Recognition of a Streptomyces acetyltransferase by a nanobody

A tyrosine on a helix marks this site on a Streptomyces GNAT family N-acetyltransferase, and all three complementarity-determining regions (CDRs) of the starting nanobody meet it. A tryptophan lies on the same helix, and several strands form the rest of the site. All structures and outcomes described here are computed; none has been measured.

Target sequence: MKNEPLSIPKSVRFVGLSERALRALADGDLAGGSAEAGVALDEHFVGERARWIFGYRADQLAKDPSAAPWITRAAVSEPDGVVVGDAGFHGPPDEAGMVEVGYTVVPGYRRQGYARAMLRALLVRAAAEPGVRTVRARIGSDNTASLASIEGFGFTRVGEQGNERDGLTIVFEVPADAIQGGAPQRGCESLPGAAPQVRPRGPIETEAARRLADALKNE

Starting nanobody: QVKLQESGGGLVQPGESLTLSCAVSVRISDLLRLGWYRQAPGKQREMVASINYRGITNYLDSVKGRFTVSRDNTKNTVKLQMNSLKPEDTAIYYCNAIEPRSHELYDYWGQGTQVTVSS

In silico complex, binder last:
Amino acid sequence: MKNEPLSIPKSVRFVGLSERALRALADGDLAGGSAEAGVALDEHFVGERARWIFGYRADQLAKDPSAAPWITRAAVSEPDGVVVGDAGFHGPPDEAGMVEVGYTVVPGYRRQGYARAMLRALLVRAAAEPGVRTVRARIGSDNTASLASIEGFGFTRVGEQGNERDGLTIVFEVPADAIQGGAPQRGCESLPGAAPQVRPRGPIETEAARRLADALKNE
Amino acid sequence: QVKLQESGGGLVQPGESLTLSCAVSVRISDLLRLGWYRQAPGKQREMVASINYRGITNYLDSVKGRFTVSRDNTKNTVKLQMNSLKPEDTAIYYCNAIEPRSHELYDYWGQGTQVTVSS
Repeated sequence: MKNEPLSIPKSVRFVGLSERALRALADGDLAGGSAEAGVALDEHFVGERARWIFGYRADQLAKDPSAAPWITRAAVSEPDGVVVGDAGFHGPPDEAGMVEVGYTVVPGYRRQGYARAMLRALLVRAAAEPGVRTVRARIGSDNTASLASIEGFGFTRVGEQGNERDGLTIVFEVPADAIQGGAPQRGCESLPGAAPQVRPRGPIETEAARRLADALKNE
Repeated sequence: QVKLQESGGGLVQPGESLTLSCAVSVRISDLLRLGWYRQAPGKQREMVASINYRGITNYLDSVKGRFTVSRDNTKNTVKLQMNSLKPEDTAIYYCNAIEPRSHELYDYWGQGTQVTVSS
């Protein structure tokens, strides 16, 4: 470990997305979704893939309002007051106390430490929640930026899913009681958010992305 | 964590029926879409039938009216009923699932089950 202190990480706060906001975004209504959320959302929030996820989350919330504190929120940069992404858990903790994190940085704000800031905020939240025992992150084996973003938070590899042909996902977990304020790695090393640029997808990954787009275009 | 296991493939005569089944290791109510793809030798994998979280189905044109996709949330299974089978339906059939994340969609695949319709 280097003997220098870690650099000061970026900071974000979360803004909830109500069922009405999520449905507006799923319909492609950025202005309506922004008005409902009370912040100016980026056009990334009405991209084709985002619209499918937000429609799913709106229905999830309609069926189970107790999911609201767990699922997707807009992440706002605290110094700038600008929406830099979205983050949340997939839902409330399961019967074993596991929650799974997910986060996305708006393309124009990538490689500036916001992925780590969002993850840190989620980990702080998870450590404070009485029903949470474990935080899980599932990351594609070729997603270098996301793999870098979890470094130093105590995640360990606990499994994998899929295969190289169809896309391999690595499962990482950290016990909630091992989380200390969502602090970055102890030593002074390169921040994972400053890691190499996301590499272009290979042929297999590109095929998977095409299949996902095809699967969802009629919904 | 999401594992898919197909069953029900086999060798049949033209005009006969088969039912494919796919066991899913997670609650299928937590998945955005489930479906069936097929791949014949030397060809690209193609979507055959899908059913999303709202129950909306979609079918490849050449199988409409012959194939029916369904799901059972209690048994965590998705099925493909294939009627009036033709030699051109011969392929390896794969179960597919799409899992939503906060910002990304991930797909998962079974190992496949062979369906052969004799010519």

Residues are numbered sequentially along each chain, without an antibody numbering scheme. Substitutions are always in the binder, and each trial is compared with the template, the best design up to that point.

1. The first trial makes the substitution L105F in CDR3, and predicted affinity decreases sharply. Binder Leu105 rests against target Arg49, Trp52, Ile53 and Leu212, whereas the variant has no reliable pose. Phenylalanine is also hydrophobic, but its broad, rigid ring probably fits this space less well than a branched aliphatic chain.

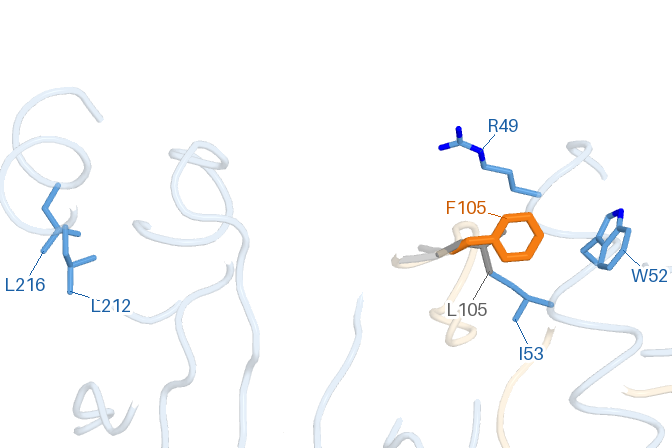
L105F beside target Trp52, Ile53 and Leu212, with the old side chain gray, the new one orange and target residues blue. These views use one predicted model apiece and draw its polar contacts as dashes; some don't hold up in repeat predictions, and the text doesn't count them.

2. With L32I in CDR1 and H103Q and E104Q in CDR3, predicted affinity increases. Binder Ile32 keeps the leucine's contact with target Tyr56 and adds Trp52. Binder Gln103 retains target Thr104 but exchanges Gly102 and Tyr103 for Phe54 and Asp86. Binder Gln104, replacing a glutamate that hardly engages, hydrogen-bonds to the backbone of target Tyr103. Fuller aromatic packing and the new bond may both help, though their shares cannot be separated. This design becomes the template.

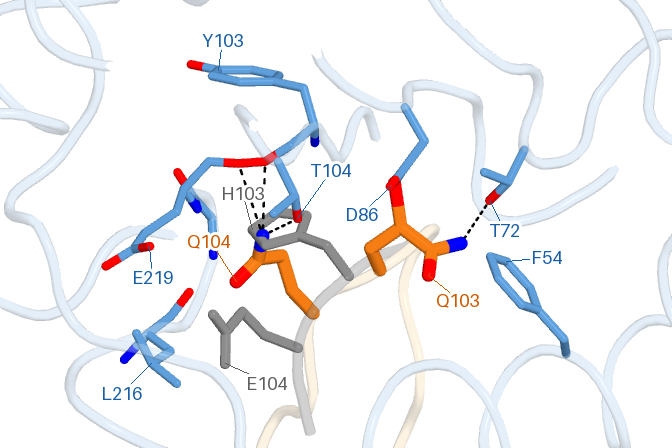
H103Q and E104Q with target Phe54, Asp86, Tyr103 and Thr104.

3. Pairing L31R in CDR1 with R101L in CDR3 brings a large decrease in predicted affinity. Binder Leu31 only grazes target Tyr56, while binder Arg101 lies against target His90 and forms a salt bridge with Glu100, despite the like charge of nearby Arg138. The variant cannot be placed with confidence. Leucine cannot form that bridge, although the new charge at binder position 31 may also be responsible.

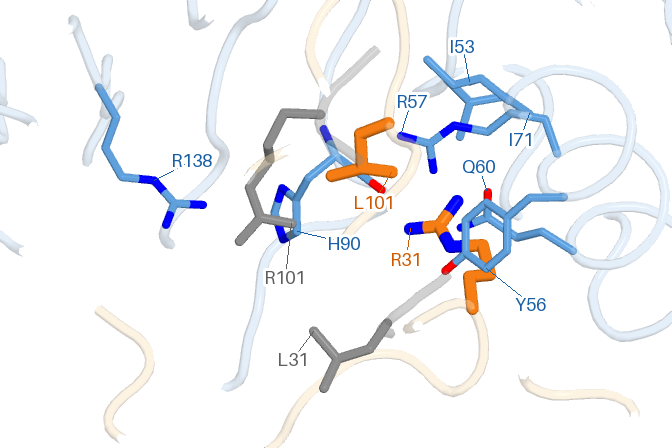
R101L and L31R overlaid on the template's pose, with target Tyr56, His90 and Arg138.

4. S29N in CDR1 accompanies I98E and Y108R in CDR3; predicted affinity decreases steeply. In the template, binder Ser29 makes a backbone hydrogen bond with target Tyr56, binder Ile98 lies on target Trp52, and binder Tyr108 hydrogen-bonds to target Arg138. No dependable pose remains. Plausible costs are a carboxylate against the tryptophan ring and one arginine facing another.

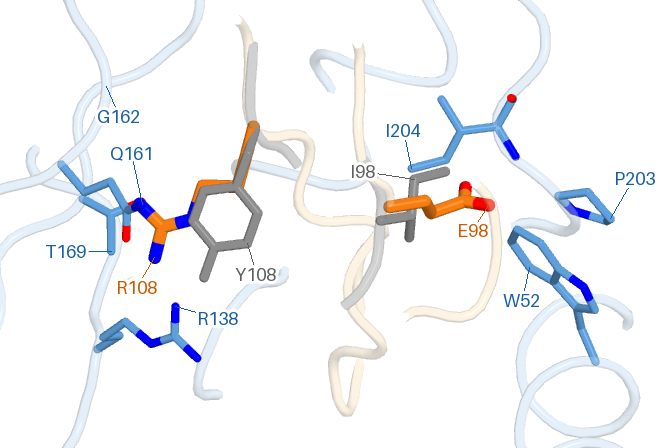
Y108R and I98E overlaid on the template's pose, with target Trp52, Arg138 and Gln161.

5. Under S29G and I32V in CDR1, together with Y106L in CDR3, predicted affinity decreases markedly. The variant's placement is uncertain. Glycine may loosen the backbone that binder Ser29 presents to target Tyr56, and valine offers less surface than isoleucine to target Trp52 and Tyr56. Binder Tyr106 only brushes target Arg138, so contacts say little about its part.

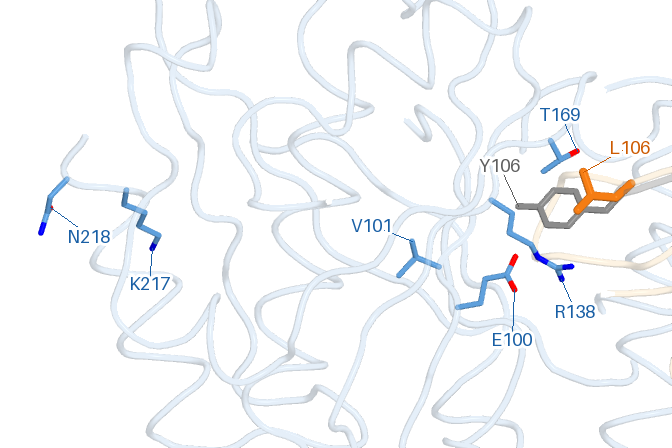
Y106L near target Glu100, Arg138 and Thr169.

6. This trial joins Y53F in CDR2 to Y106F and D107S in CDR3, and predicted affinity decreases greatly. Binder Tyr53 lies over target Gly55, Tyr56 and Asp59 and hydrogen-bonds to the Tyr56 backbone; binder Tyr106 is marginal, and Asp107 has no lasting contact. The variant finds no convincing pose. Both rings survive without their hydroxyls, which hints at a need for polar groups, but the lost aspartate is another candidate.

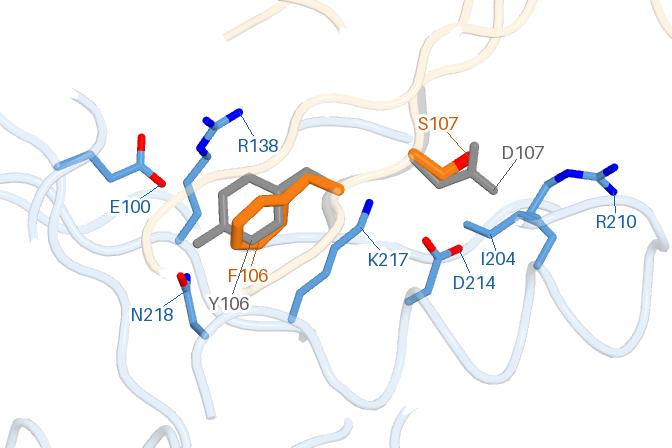
Y106F and D107S overlaid on the template's pose, with target Glu100 and Arg138.

7. The substitution S102P in CDR3 gives a large decrease in predicted affinity. Binder Ser102 touches target Gly102, and proline extends this packing to Phe89, His90, Glu100 and Val101. The pose shifts, however: binder Val2 loses a backbone hydrogen bond with target Gln161, binder Tyr53 leaves target Gly55, and binder Gln103 leaves target Phe54. Proline restricts the backbone, and with these neighbors the loop may accommodate it poorly.

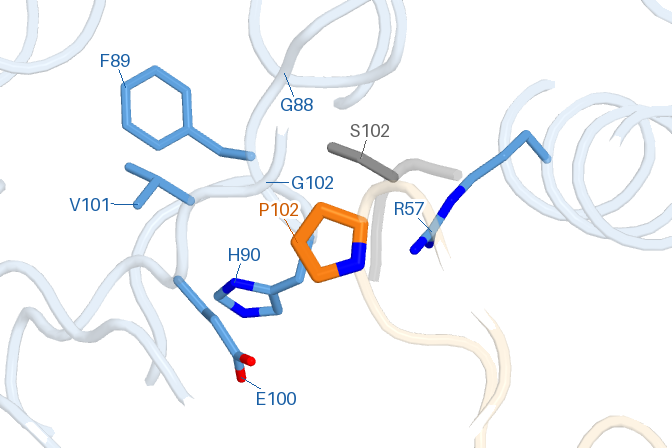
S102P beside target Phe89, His90, Val101 and Gly102.

8. When Q103S and D107S are made in CDR3, predicted affinity decreases substantially. Binder Gln103 reaches target Phe54, Asp86 and Thr104, a span probably too great for serine, and the variant has no trustworthy pose. D107S also appears in trial 6, so an indirect role for binder Asp107 remains possible.

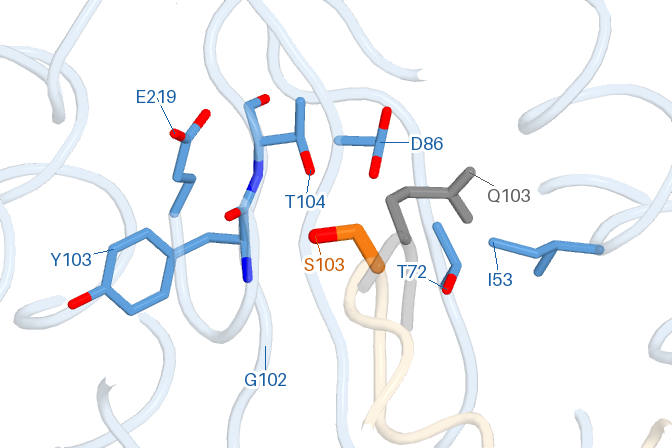
Q103S overlaid on the template's pose, with target Asp86, Tyr103 and Thr104.

9. For Y106H in CDR3, predicted affinity decreases sharply. The histidine, like the tyrosine, only skims target Arg138, and it also brushes Thr169. Yet the pose moves, breaking the bond from binder Val2 to target Gln161 and parting binder Gln103 from target Phe54. Direct contacts do not explain so large an effect; the tyrosine may support the loop's shape.

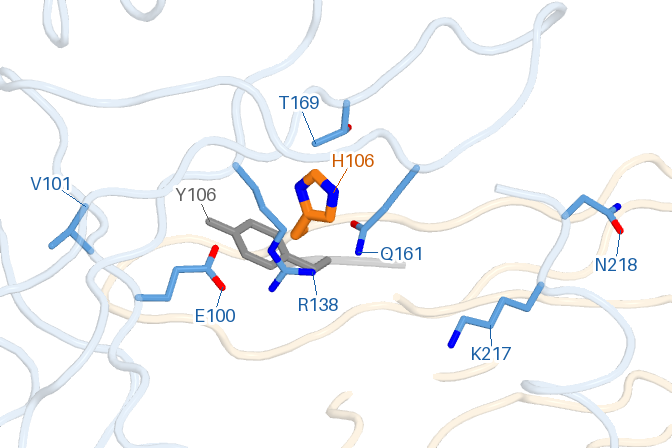
Y106H near target Arg138, Gln161 and Thr169.

10. R33P places a proline in CDR1, and predicted affinity decreases heavily. Binder Arg33 lies against target Trp52, whereas the variant's pose is unresolved. Proline lacks both the long side chain and the backbone NH, so it may disturb the loop as well as remove the contact.

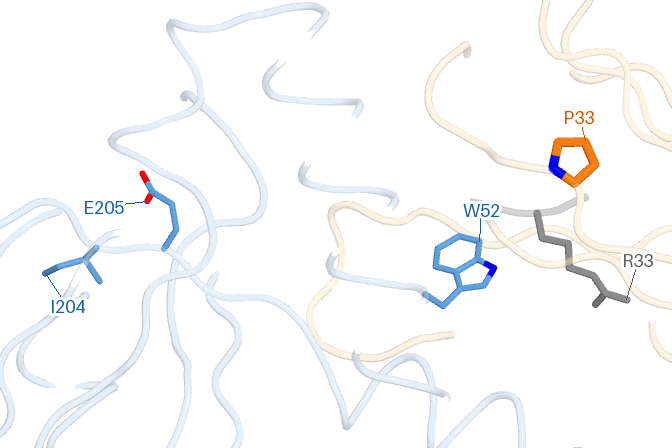
R33P beside target Trp52.

11. S102P returns alongside Q104N, both in CDR3, and predicted affinity increases. Binder Pro102 again spreads from target Gly102 across Phe89, His90, Glu100 and Val101. Binder Asn104 gives up the glutamine's bond to the target Tyr103 backbone and lightly touches Arg49, Ile53 and Val198. In the shifted pose, binder Asp30 and Arg101 gain backbone hydrogen bonds with target Tyr56 and Arg57, respectively, while Arg101 loses its salt bridge. Since only Q104N distinguishes this trial from trial 7, the shorter amide seems to let the loop accept proline. The pair enters the template.

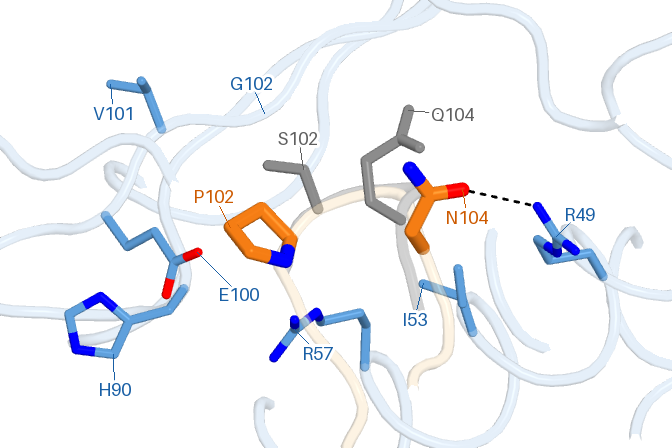
S102P and Q104N with target Arg49, Ile53, His90 and Gly102.

12. A large decrease in predicted affinity follows R54H in CDR2. Binder Arg54 forms a salt bridge with target Asp59, although it also approaches target Arg23. Histidine, shorter and mostly neutral, is unlikely to keep that bridge, but without a credible pose the cause stays uncertain.

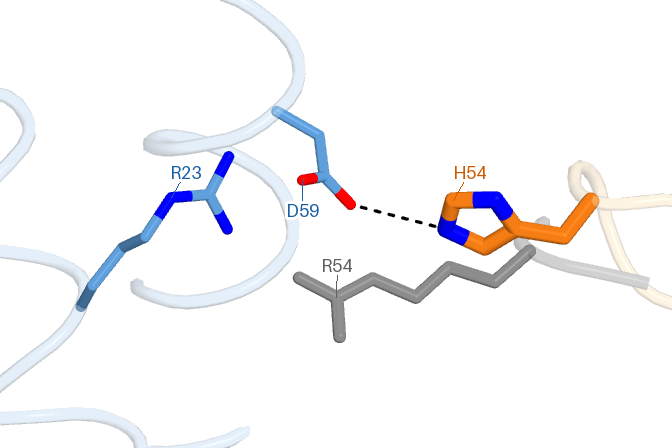
R54H near target Arg23 and Asp59.

13. Combining I32P in CDR1 with I98L and P100R in CDR3, this trial sees predicted affinity decrease steeply. Binder Ile32 covers target Trp52 and Tyr56, binder Ile98 meets target Trp52 and Leu212, and binder Pro100 rests on target Tyr56. The variant has no secure placement. Adding one proline and removing another may reshape both loops around the aromatic pair.

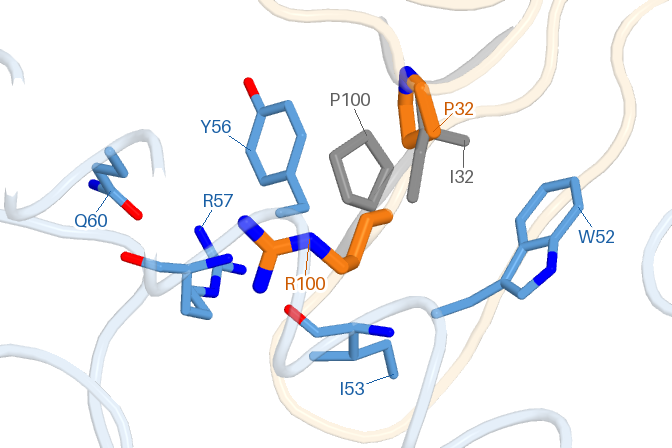
P100R and I32P overlaid on the template's pose, with target Trp52, Tyr56 and Arg57.

14. With N52D in CDR2, predicted affinity increases. Binder Asn52 has no persistent contact, whereas the aspartate settles against target Trp52, and neighboring binder Tyr53 gains target Trp52 and Gly55. Binder Arg54 loses both its bridge to target Asp59 and its unfavorable approach to Arg23, so that bridge is apparently dispensable here. An aspartate has no obvious attraction to a tryptophan, and the benefit may come from reseating CDR2. The substitution is carried forward.

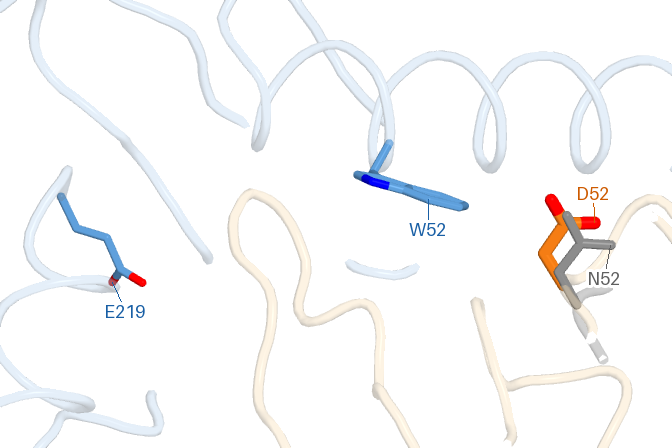
N52D near target Trp52 and Glu219.

15. D30Y in CDR1 and Y53L in CDR2 together cause a marked decrease in predicted affinity. Binder Asp30 now scarcely touches target Tyr56, but binder Tyr53 covers target Trp52, Gly55, Tyr56 and Asp59 and hydrogen-bonds to the Gly55 and Tyr56 backbones. No firm pose emerges. Leucine has neither ring nor hydroxyl, a likely cost, though the added bulk at binder position 30 may contribute.

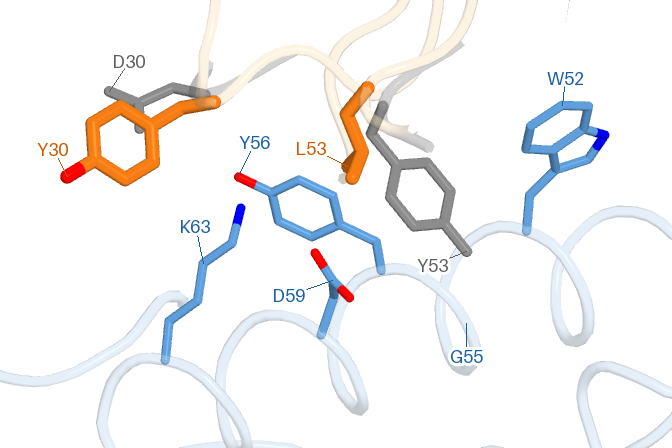
Y53L and D30Y overlaid on the template's pose, with target Trp52, Gly55, Tyr56 and Asp59.

16. CDR3 receives P102S, Q103H and N104R, and predicted affinity decreases greatly. Binder Ser102 keeps only target Gly102 from the proline's broad footprint. Binder His103 trades the glutamine's packing on target Ala87, Gly102 and Tyr103 for His44, Ala50, Phe54 and Thr104, and hydrogen-bonds to Asp86. Binder Arg104 puts a positive charge beside target Arg49, where asparagine had packed. The pose shifts, and repulsion and lost proline packing probably outweigh the new bond.

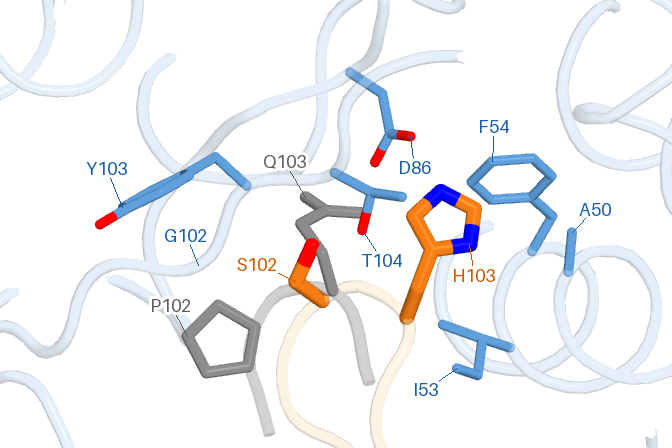
Q103H and P102S with target Phe54, Asp86, Gly102 and Thr104.

17. The substitutions are D30N and R33F in CDR1 and D52L in CDR2; predicted affinity decreases by a wide margin. Binder Asn30 gains a backbone hydrogen bond with target Tyr56. Binder Phe33 meets target Leu212 and Ala215, where arginine only grazed Trp52, and binder Leu52 adds target Ala215 and Leu216 to Trp52. But the pose shifts, and binder Tyr53 loses its bonds to the target helix backbone. The added hydrophobic surface may draw the binder away from those bonds.

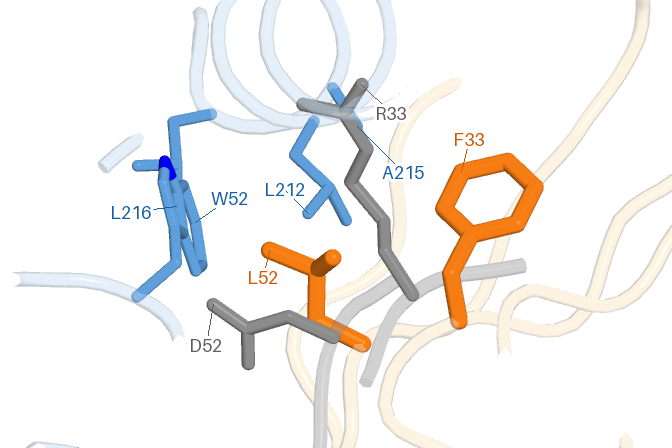
D52L and R33F with target Trp52, Leu212, Ala215 and Leu216.

The best design is that of trial 14, which differs from the start by L32I, N52D, S102P, H103Q and E104N. Its interface is modelled with confidence, and its predicted affinity is far higher than that of the starting nanobody.

Final nanobody: QVKLQESGGGLVQPGESLTLSCAVSVRISDLIRLGWYRQAPGKQREMVASIDYRGITNYLDSVKGRFTVSRDNTKNTVKLQMNSLKPEDTAIYYCNAIEPRPQNLYDYWGQGTQVTVSS

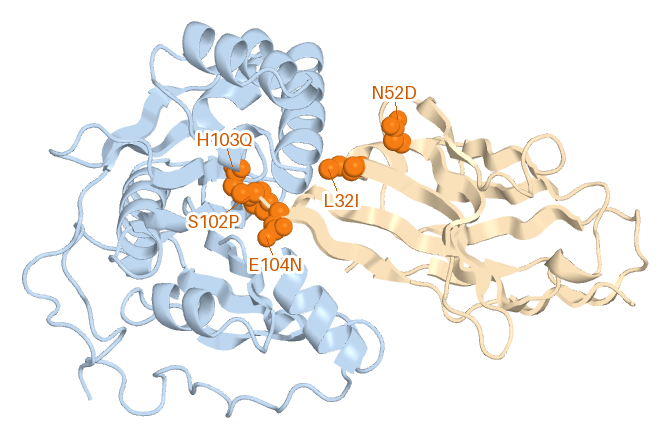
The whole final complex, with the target pale blue, the binder pale orange and side chains that differ from the start as orange spheres.

The predictions favor close packing around target Trp52, Ile53 and Tyr56, supplied by binder Ile32, Pro100 and Leu105. CDR2 fares best with aspartate at 52, arginine at 54, and a tyrosine at 53 that can both pack and hydrogen-bond to the helix backbone. Against the target's strands, the favored CDR3 carries Arg101, Pro102 and Gln103, with the proline beneficial only in company with Asn104. Binder Glu99 pairs with target Arg138, and binder Tyr106, which finally hydrogen-bonds to the target Gly167 backbone, is best retained.

The predictions disfavor phenylalanine at binder position 105, proline at 33 and histidine at 54 or 106. Less certainly, since these changes come only in combination, they argue against a carboxylate at binder position 98, arginine facing target Arg49 or Arg138, and extra hydrophobic bulk that unseats binder Tyr53.